The target is UPF0235 protein SLG_03290 from Alphaproteobacteria.

Target sequence: MPVRRDGADLMLAVRLTPRAARERIGSTFADAHGQRWLQVSVTAPPDKGRANAALIALLARRLRLPQSSILLETGDTNRLKRLRLTGADPGAEESLRDIAGQERSTA

Starting antibody Fv, with heavy (H:) and light (L:) chains each numbered sequentially: VH: QVQLVQSGAEVKKPGASVKVSCKAFGYTFTDYLIHWVRQAPGQGLEWVGWIVPDNGNTNYAQKFQGRVTMTRDTSISTAYMELSRLRSDDTAVYYCARHAPSGIFFDIWGQGTMVTVSS VL: DIQMTQSPSSVSASVGDRVTIACRASESISKDLNWYQQRPGKAPQLLIYAASNLASGVPSRFSGSGSGTDFTLTINSLQPEDFATYYCQQTYKKPTTFGGGTKLEIK

Co-folded model of the target and the binder:
């Protein structure tokens, strides 16, 4: 699961693909260490924080959260990012876990 | 004209508390995080914690957990940091700094507030 | 916590010189490194973010490079206003941590 609770906050692990043909919240995958990552694509380019801003905006819309409550905690220039969703209520947590529990076969 | 303006210097005795203010100008206060960073005389920079002005959520460095409280008043675009049970090694300049959520850097800093703790 | 080590701790140079300041992380931080300039008696100011991107208004004589554990700030054609202390900051992992600083003195 790429989502975990940290007190009042949720932590989300994302692999971001910039310059994609369309915005998409995709499947979850496991890396070699067993960490799960939610795949997200945005159309924005990666430079000047544009892809990061597009990621935050997409998640805010999908989860019905204020953009200012979603923080990039690590991975400013890395496609592997960790986000903190500050004060996320149980409804937002349920929605995110439903999205992240949907795994697509790549084989 | 984006700026952060902090309250004036404070002199305190050990065991007391101090509350430093940080007023934002020229931008939407609730759109950005406020961090607090301190600098002991002749020393480097040490992160204290952050507050999300929109919802009041905070995160503190382990070293300060239990002694620091960060708050804000969105009606006057002001963030506060209160540090209790002061010790002489809390003597430092305390800065507030703005952080945009889509990046991880502090683009605007307050002028700093000198807090001197002496017996 | 990720430890950031700067070298040298101080350097003296003349106007017009090229100066190089190093920052080393105790573990890989990708390119999640910022540089700040602090003039005497003033607050730090953002100089470079994400290892190599100049902040708005920063002169082109400043440049940053590096990835992983080893990073460099370079000042070409040193000017009198560059007398300051320079700090690196890693933003890869909480808590964010700073280097000990490099004091640049003009001869």
């Amino acid at each position: 699961m790429p989502v975990r609770r940290d007190g009042a906050d949720l932590m989300l692990a994302v692999r971001l693909t910039p310059r994609a043909a369309r915005e998409r919240i995709g499947s979850t995958f496991a890396d070699a260490h067993g960490q799960r990552w939610l795949q997200v694509s945005v159309t924005a380019p990666p430079d000047k924080g544009r892809a990061n801003a597009a990621l935050i905006a997409l998640l805010a819309r999908r989860l019905r959260l204020p953009q200012s409550s979603i923080l990039l905690e690590t991975g400013d220039t890395n496609r592997l990012k960790r986000l903190r969703l500050t004060g996320a209520d149980p409804g937002a947590e349920e929605s995110l876990r439903d999205i992240a529990g949907q795994e697509r076969s790549t084989a | 004209q984006v700026q952060l303006v902090q309250s004036g210097a404070e002199v305190k005795k050990p065991g007391a508390s101090v509350k430093v203010s940080c007023k934002a100008f020229g931008y939407t206060f609730t759109d950005y995080l406020i961090h607090w960073v301190r600098q002991a005389p002749g020393q480097g920079l040490e992160w204290v914690g952050w507050i999300v002005p929109d919802n009041g959520n905070t995160n503190y460095a382990q070293k300060f957990q239990g002694r620091v409280t960060m708050t804000r008043d969105t009606s006057i675009s002001t963030a506060y940091m209160e540090l209790s049970r002061l010790r002489s090694d809390d003597t430092a300049v305390y800065y507030c700094a703005r952080h945009a959520p889509s990046g991880i850097f502090f683009d605007i800093w307050g002028q700093g507030t000198m807090v001197t703790v002496s017996s | 916590d990720i430890q950031m080590t700067q070298s040298p701790s101080s350097v003296s140079a003349s106007v017009g010189d090229r100066v190089t300041i190093a920052c080393r992380a105790s573990e890989s931080i990708s390119k999640d490194l910022n540089w700040y300039q602090q003039r005497p008696g003033k607050a730090p100011q953002l100089l470079i973010y994400a290892a190599s991107n100049l902040a708005s208004g920063v002169p082109s004589r400043f440049s940053g490079s590096g990835s992983g554990t080893d990073f460099t700030l370079t000042i070409n054609s040193l000017q009198p206003e560059d007398f300051a202390t320079y700090y690196c900051q890693q933003t890869y992992k909480k808590p964010t941590t700073f280097g000990g600083g490099t004091k640049l003195e003009i001869k």

All structures and outcomes here are computed predictions rather than measurements, and real binding may differ.

## Step 1: H:L33T

Problem: Relative to the starting design, our first parent, would H:L33T in CDR-H1 be expected to raise or lower binding?

Solution: Lower it, most likely. H:L33 rests against L71 on a target strand, and with threonine the antibody cannot be placed reliably. A shorter, more polar side chain probably covers that leucine poorly. The parent stays.

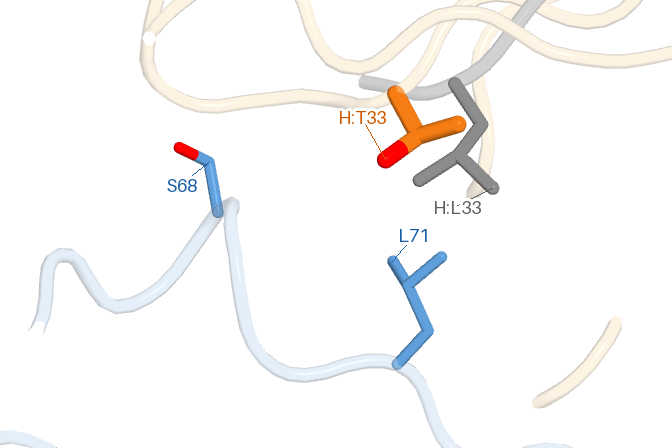
H:L33T beside target S68 and L71, with the old side chain gray, the new one orange and target residues blue. These views use one predicted model apiece and draw its polar contacts as dashes; the text follows the consensus of the predictions, so the two can differ.

## Step 2: L:A50Y

Problem: If the parent acquires L:A50Y in CDR-L2, which direction would binding move?

Solution: Downward, the prediction says. L:A50 only grazes target loop residue T77, and the variant has no dependable pose. There may be too little room for an aromatic ring, so alanine stays.

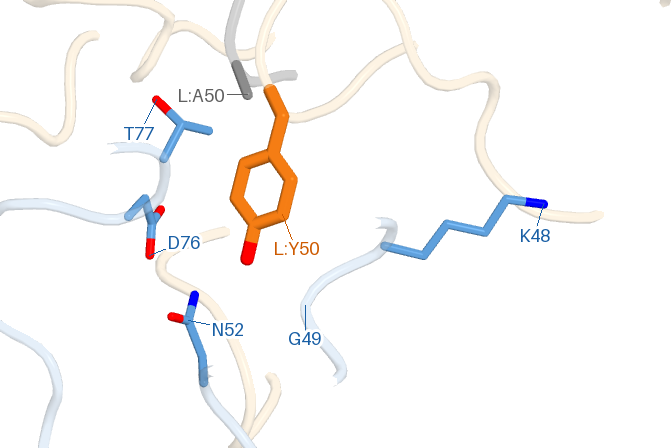
L:A50Y with target K48, G49, N52, D76 and T77.

## Step 3: H:S102G and L:S30K

Problem: Give me a call on H:S102G in CDR-H3 with L:S30K in CDR-L1: keep, cut, or indifferent?

Solution: Cut; predicted binding worsens. H:S102 packs against target helix residue N52 and makes a backbone hydrogen bond to it, while L:S30 hardly reaches target T77. The variant's placement is uncertain. Glycine may loosen the heavy-chain loop, but we cannot separate the two replacements.

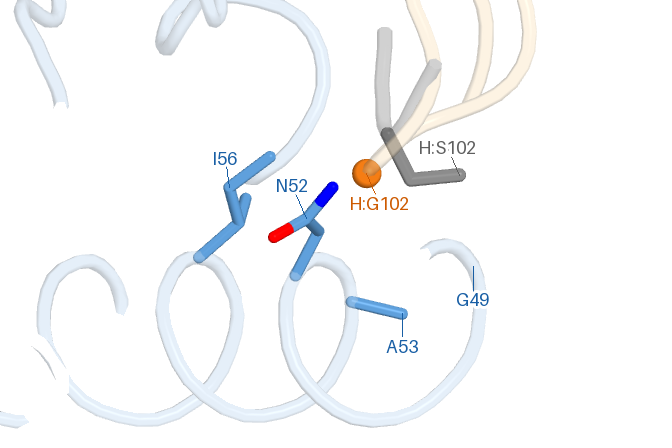
H:S102G with target G49, N52, A53 and I56.

## Step 4: L:D32F

Problem: Should L:D32F in CDR-L1 be considered a gain-of-binding variant?

Solution: No, it is predicted to lose binding. L:D32 hydrogen-bonds to both the backbone and the side chain of target T77. A phenylalanine side chain can make neither bond, which may explain why no convincing complex emerges.

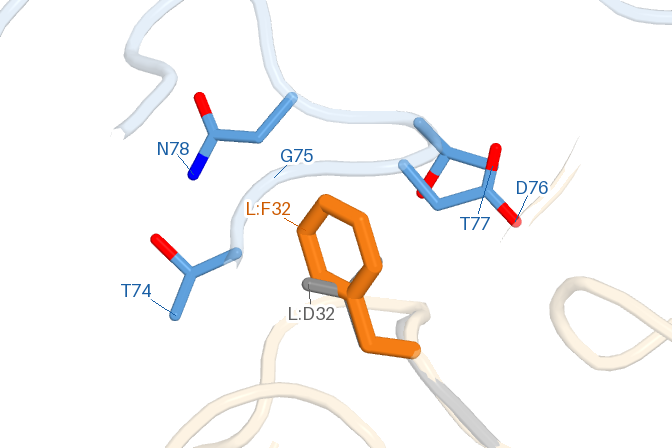
L:D32F, laid onto the parent's pose, beside target T74 through N78.

## Step 5: H:S102T and L:K93R

Problem: Would H:S102T, together with L:K93R in CDR-L3, be expected to raise or lower binding?

Solution: Neither; predicted binding is about the same. H:T102 retains the backbone hydrogen bond to target N52, while its packing shifts from N52 to neighbouring A53. Lysine and arginine at L:93 both merely brush target T74. These conservative replacements are not carried forward.

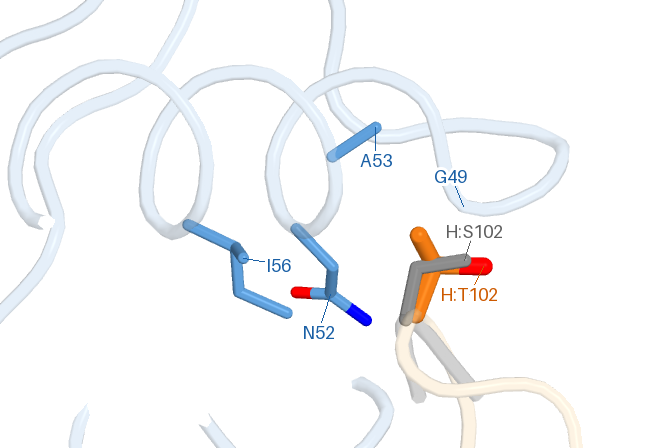
H:S102T with target G49, N52, A53 and I56.

## Step 6: H:D54P and L:D32Y

Problem: Suppose the parent acquires H:D54P in CDR-H2 along with L:D32Y. Which way does binding move?

Solution: Downward, we expect. H:D54 has only glancing contact with target P66 and S68, whereas L:D32 holds target T77 by hydrogen bonds. No trustworthy pose is found for the pair. Proline could distort its loop, tyrosine could disrupt those bonds, or both.

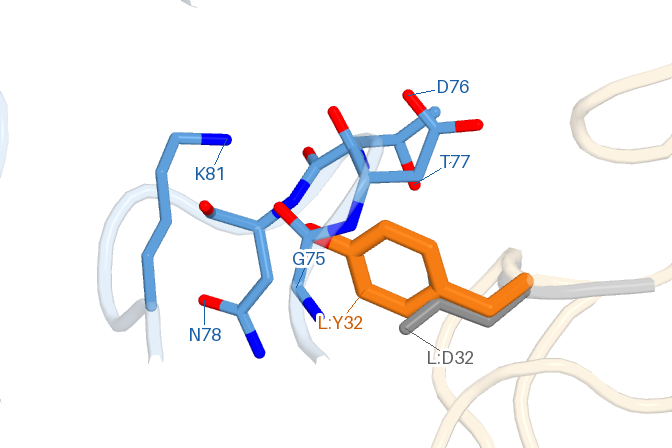
L:D32Y, overlaid on the parent's pose, near target G75 through N78 and K81.

## Step 7: H:L33D

Problem: What is your call on H:L33D: keep, cut, or indifferent?

Solution: Cut; modelled binding worsens. A charge replaces the leucine that lies against target L71, and the docking becomes uncertain. Burying a carboxylate is costly, and together with the threonine result this suggests a preference for a nonpolar partner here.

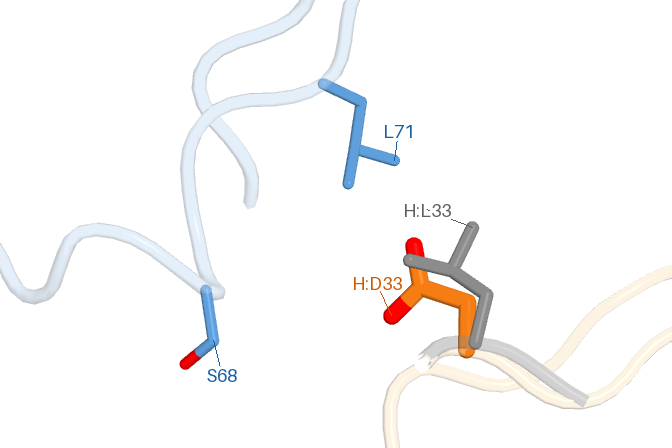
H:L33D, laid onto the parent's pose, with target S68 and L71.

## Step 8: L:D32Y

Problem: Does L:D32Y on its own count as a gain-of-binding variant?

Solution: No, computed binding falls. Without the aspartate that bonds to target T77, the antibody again lacks a reliable placement. Tyrosine therefore does harm even without the proline of step 6. Its hydroxyl, at the end of a bulky ring, seems a poor substitute for a compact carboxylate.

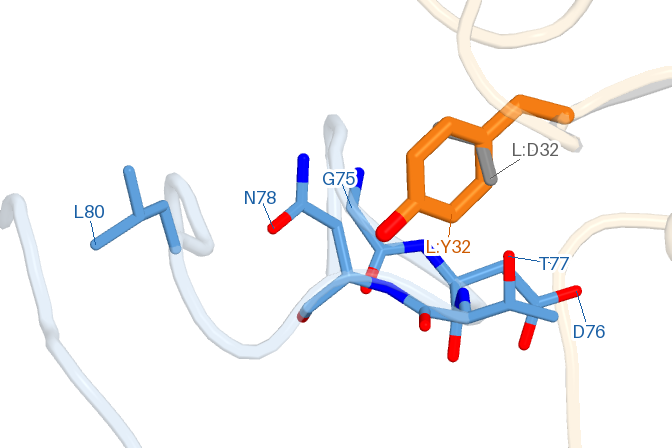
L:D32Y, superposed on the parent's pose, with target G75 through N78 and L80.

## Step 9: L:D32S and L:K94W

Problem: Would L:D32S, combined with L:K94W in CDR-L3, be expected to raise or lower binding?

Solution: Lower it, according to the prediction. L:K94 sits near the like charge of target R84, so removing it might relieve repulsion, yet the variant has no clear binding mode. Serine may fail to reproduce the bonds to target T77, or tryptophan may be too large; the pair cannot tell us which.

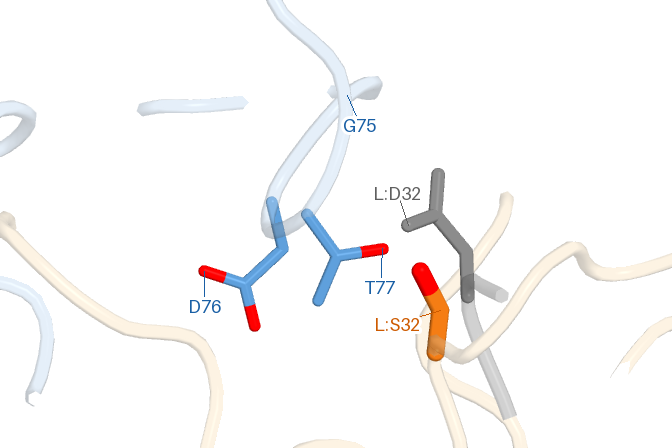
L:D32S with target G75, D76 and T77.

## Step 10: L:D32R

Problem: If the parent takes on L:D32R, where does binding go?

Solution: Downward, in the model. A short hydrogen-bond acceptor facing target T77 becomes a long, positive donor, and the pose is left in doubt. As with the other replacements here, losing aspartate's fit to T77 is a plausible cause. The starting design remains the parent.

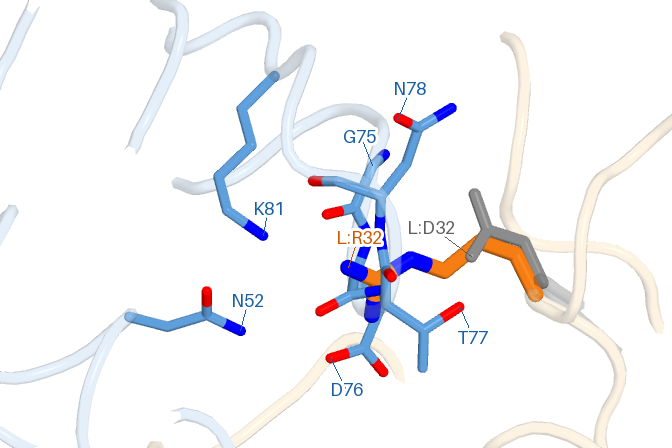
L:D32R, laid onto the parent's pose, with target N52, G75 through N78 and K81.

## Step 11: H:G103R and H:I104L

Problem: Give me a call on H:G103R with H:I104L, both in CDR-H3: keep, cut, or indifferent?

Solution: Keep; predicted binding improves greatly. H:G103 scarcely meets target D76, but H:R103 forms a salt bridge with it, hydrogen-bonds to the backbone of target K48 and lies against G49. Arginine's reach and charge let it connect two target loops.

H:L104 retains isoleucine's packing on target L72 and D76 and adds E73 and T74, while H:P101 gains contact with target L71. This step alone cannot divide the credit. Both replacements enter the new parent.

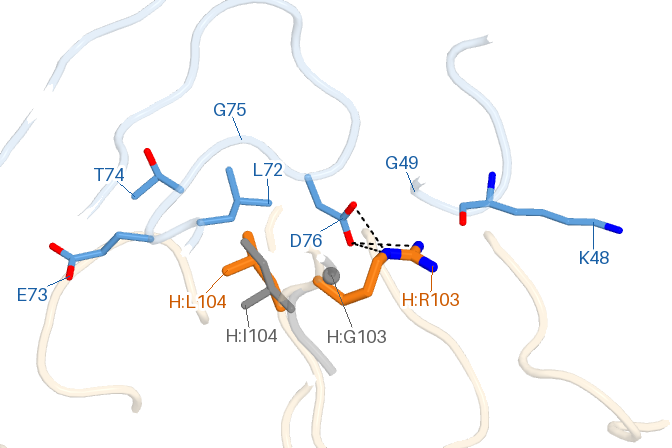
H:G103R and H:I104L with target K48, G49 and L72 through D76.

## Step 12: H:R103Y

Problem: Should H:R103Y be considered a gain-of-binding variant of this new parent?

Solution: No, it is predicted to lose binding heavily. Tyrosine still bonds to the backbone of target K48 and packs against K48 and G49, but the salt bridge to D76 disappears. Elsewhere, H:W50 loses target L71, while H:N57 gains a hydrogen bond to target D9 and H:L104 reaches target G75. The charge pair looks like the important loss, and arginine stays.

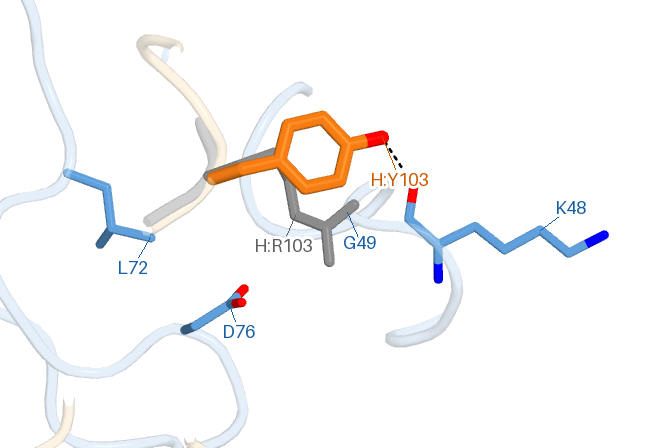
H:R103Y with target K48, G49, L72 and D76.

## Step 13: H:R103N and H:L104K

Problem: Relative to the parent, would H:R103N with H:L104K raise or lower binding?

Solution: Lower it, by a wide predicted margin. H:N103 makes no lasting target contact, and H:K104 trades leucine's broad packing for a hydrogen bond to the backbone of target E73.

CDR-H2 also shifts: H:W50 leaves target R84, and H:D54 and H:N55 lose their bonds to target S68 and T86. New contacts with target P66, S68 and the T86 backbone apparently do not compensate. Losing arginine probably matters again, though lysine may contribute. Neither replacement is kept.

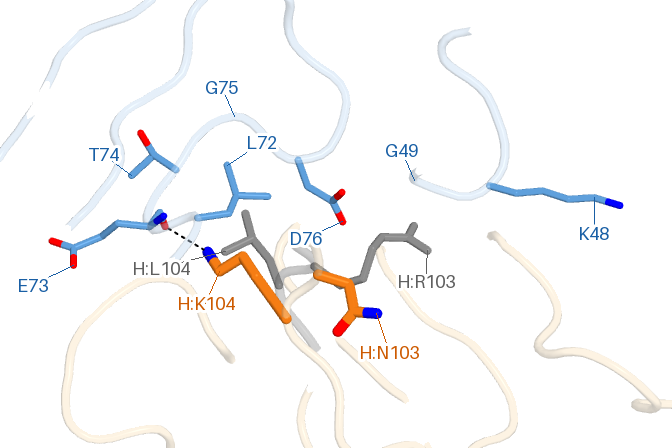
H:R103N and H:L104K with target K48, G49 and L72 through D76.

## Step 14: H:H99R

Problem: Imagine the parent acquires H:H99R in CDR-H3. Which direction would binding move?

Solution: Upward, the prediction says. H:H99 has no consistent target contact, whereas H:R99 hydrogen-bonds to the backbone of target L72. The longer side chain seems to reach a strand that histidine cannot. H:V52 also gains packing on target L71, and H:D54 on target S68. This variant becomes the parent.

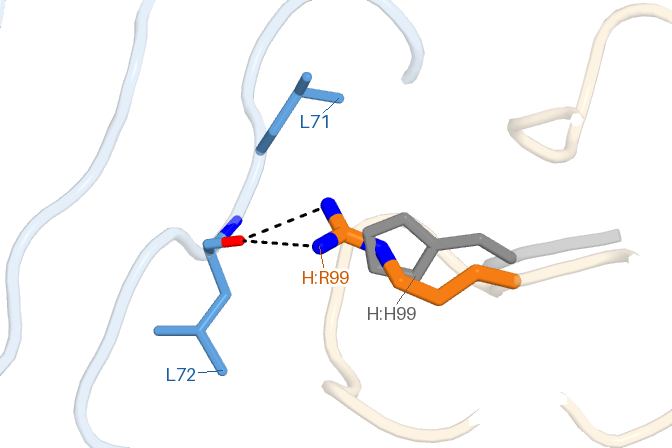
H:H99R with target L71 and L72.

## Step 15: L:S30L

Problem: Keep, cut, or indifferent: how do you call L:S30L?

Solution: Indifferent; modelled binding is flat. Serine and leucine alike only skim target loop residue N78, so the added hydrophobic surface appears to find little to cover. The parent retains serine.

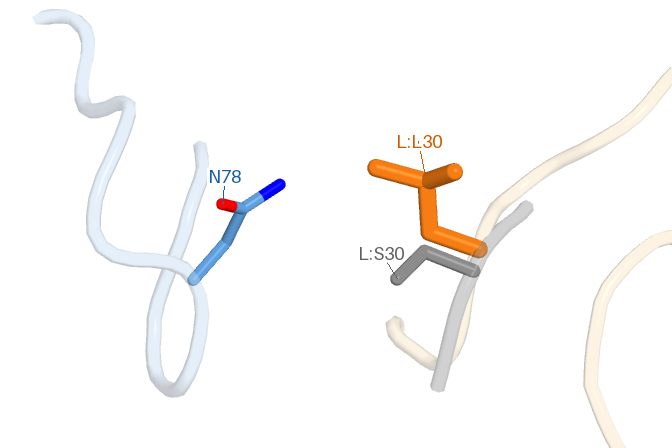
L:S30L beside target N78.

## Step 16: H:W50Y and H:V52S

Problem: Do H:W50Y and H:V52S, both in CDR-H2, make a gain-of-binding variant?

Solution: No, expected binding drops. H:W50 spans target strand residues L71, R84 and T86, while tyrosine covers only L71. H:V52 also leans on target L71, but serine just brushes target S68. Both smaller, more polar residues give up packing, so either could be responsible. The parent stands.

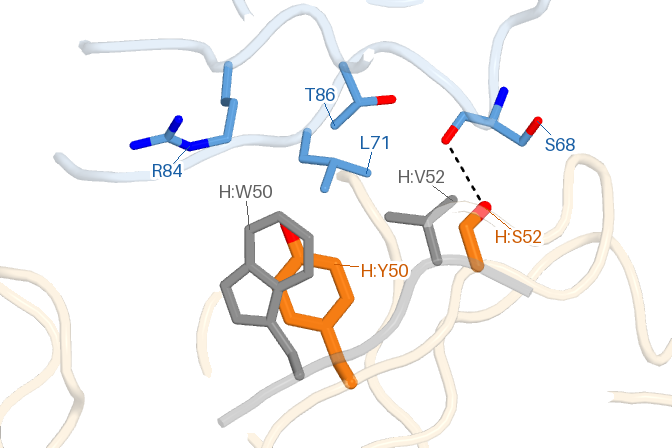
H:W50Y and H:V52S with target S68, L71, R84 and T86.

## Step 17: H:L104T

Problem: Would H:L104T be expected to raise or lower binding?

Solution: Neither; the prediction is about level. Threonine still packs against target L72 and D76, gives up E73 and T74, and hydrogen-bonds to D76 through both its backbone and its side chain. The bond to target T86 passes from H:N55 to H:N57, and L:S30 gains one to target N78. Polar contacts may offset the lost packing. Leucine stays.

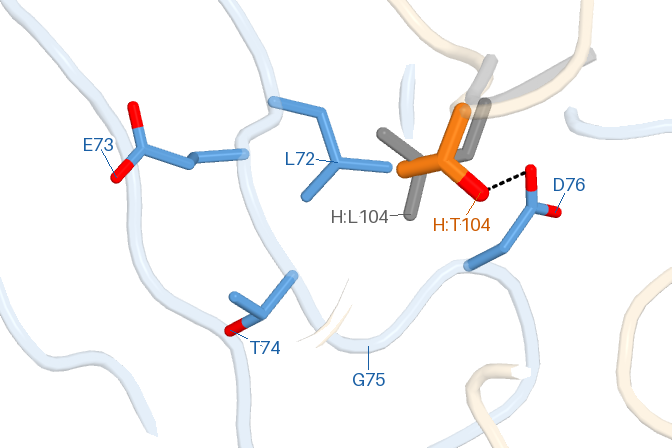
H:L104T with target L72 through D76.

## Step 18: H:S102T

Problem: If the parent acquires H:S102T alone, which direction would binding move?

Solution: Probably nowhere; computed binding stays flat. Both residues make the backbone hydrogen bond to target N52 and sit against N52 and A53. The extra methyl group seems tolerated without adding anything, so serine remains.

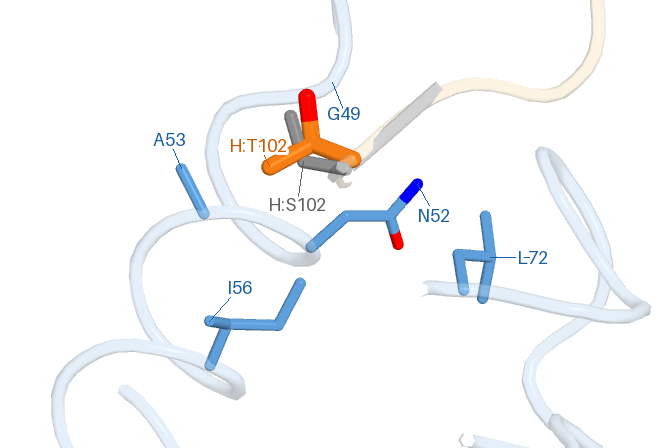
H:S102T with target G49, N52, A53, I56 and L72.

## What this target wants

The best design is the parent from step 14. It carries H:H99R, H:G103R and H:I104L, has a confidently modelled interface, and is predicted to bind far better than the start.

Final sequence: VH: QVQLVQSGAEVKKPGASVKVSCKAFGYTFTDYLIHWVRQAPGQGLEWVGWIVPDNGNTNYAQKFQGRVTMTRDTSISTAYMELSRLRSDDTAVYYCARRAPSRLFFDIWGQGTMVTVSS VL: DIQMTQSPSSVSASVGDRVTIACRASESISKDLNWYQQRPGKAPQLLIYAASNLASGVPSRFSGSGSGTDFTLTINSLQPEDFATYYCQQTYKKPTTFGGGTKLEIK

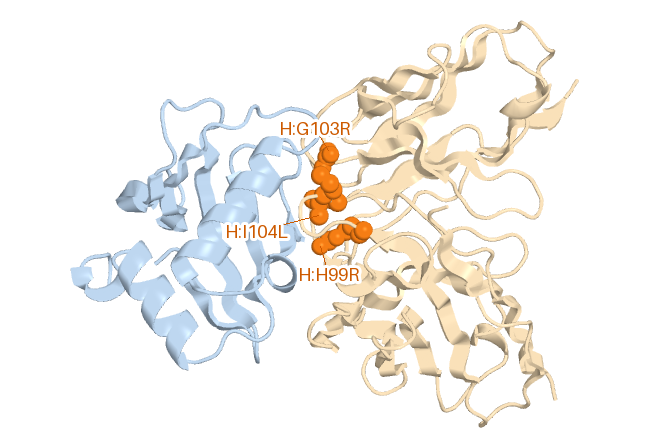
The whole final complex, with the target pale blue, the binder pale orange and the side chains that differ from the start as orange spheres.

The predictions favor long hydrogen-bond donors at two CDR-H3 positions. Arginine at H:103 pairs with target D76 while reaching the K48 backbone, and arginine at H:99 joins H:P101 in bonding to the backbone of target L72. There is more freedom nearby: H:104 accepts leucine or threonine against target L72 and D76, and H:102 accepts serine or threonine against the helix.

Around target L71, they favor nonpolar cover from H:L33 and from H:W50 with H:V52. On the light chain, they favor a small residue at L:50 and aspartate at L:32, although both preferences come from the starting design, and the L:D32 bonds to target T77 are not among the final contacts.

The changes to avoid, on these predictions, are removing the charge at H:103, placing short polar or acidic residues at H:33, shrinking H:W50 and H:V52 together, and putting bulky side chains at L:32 or L:50 beside target T77.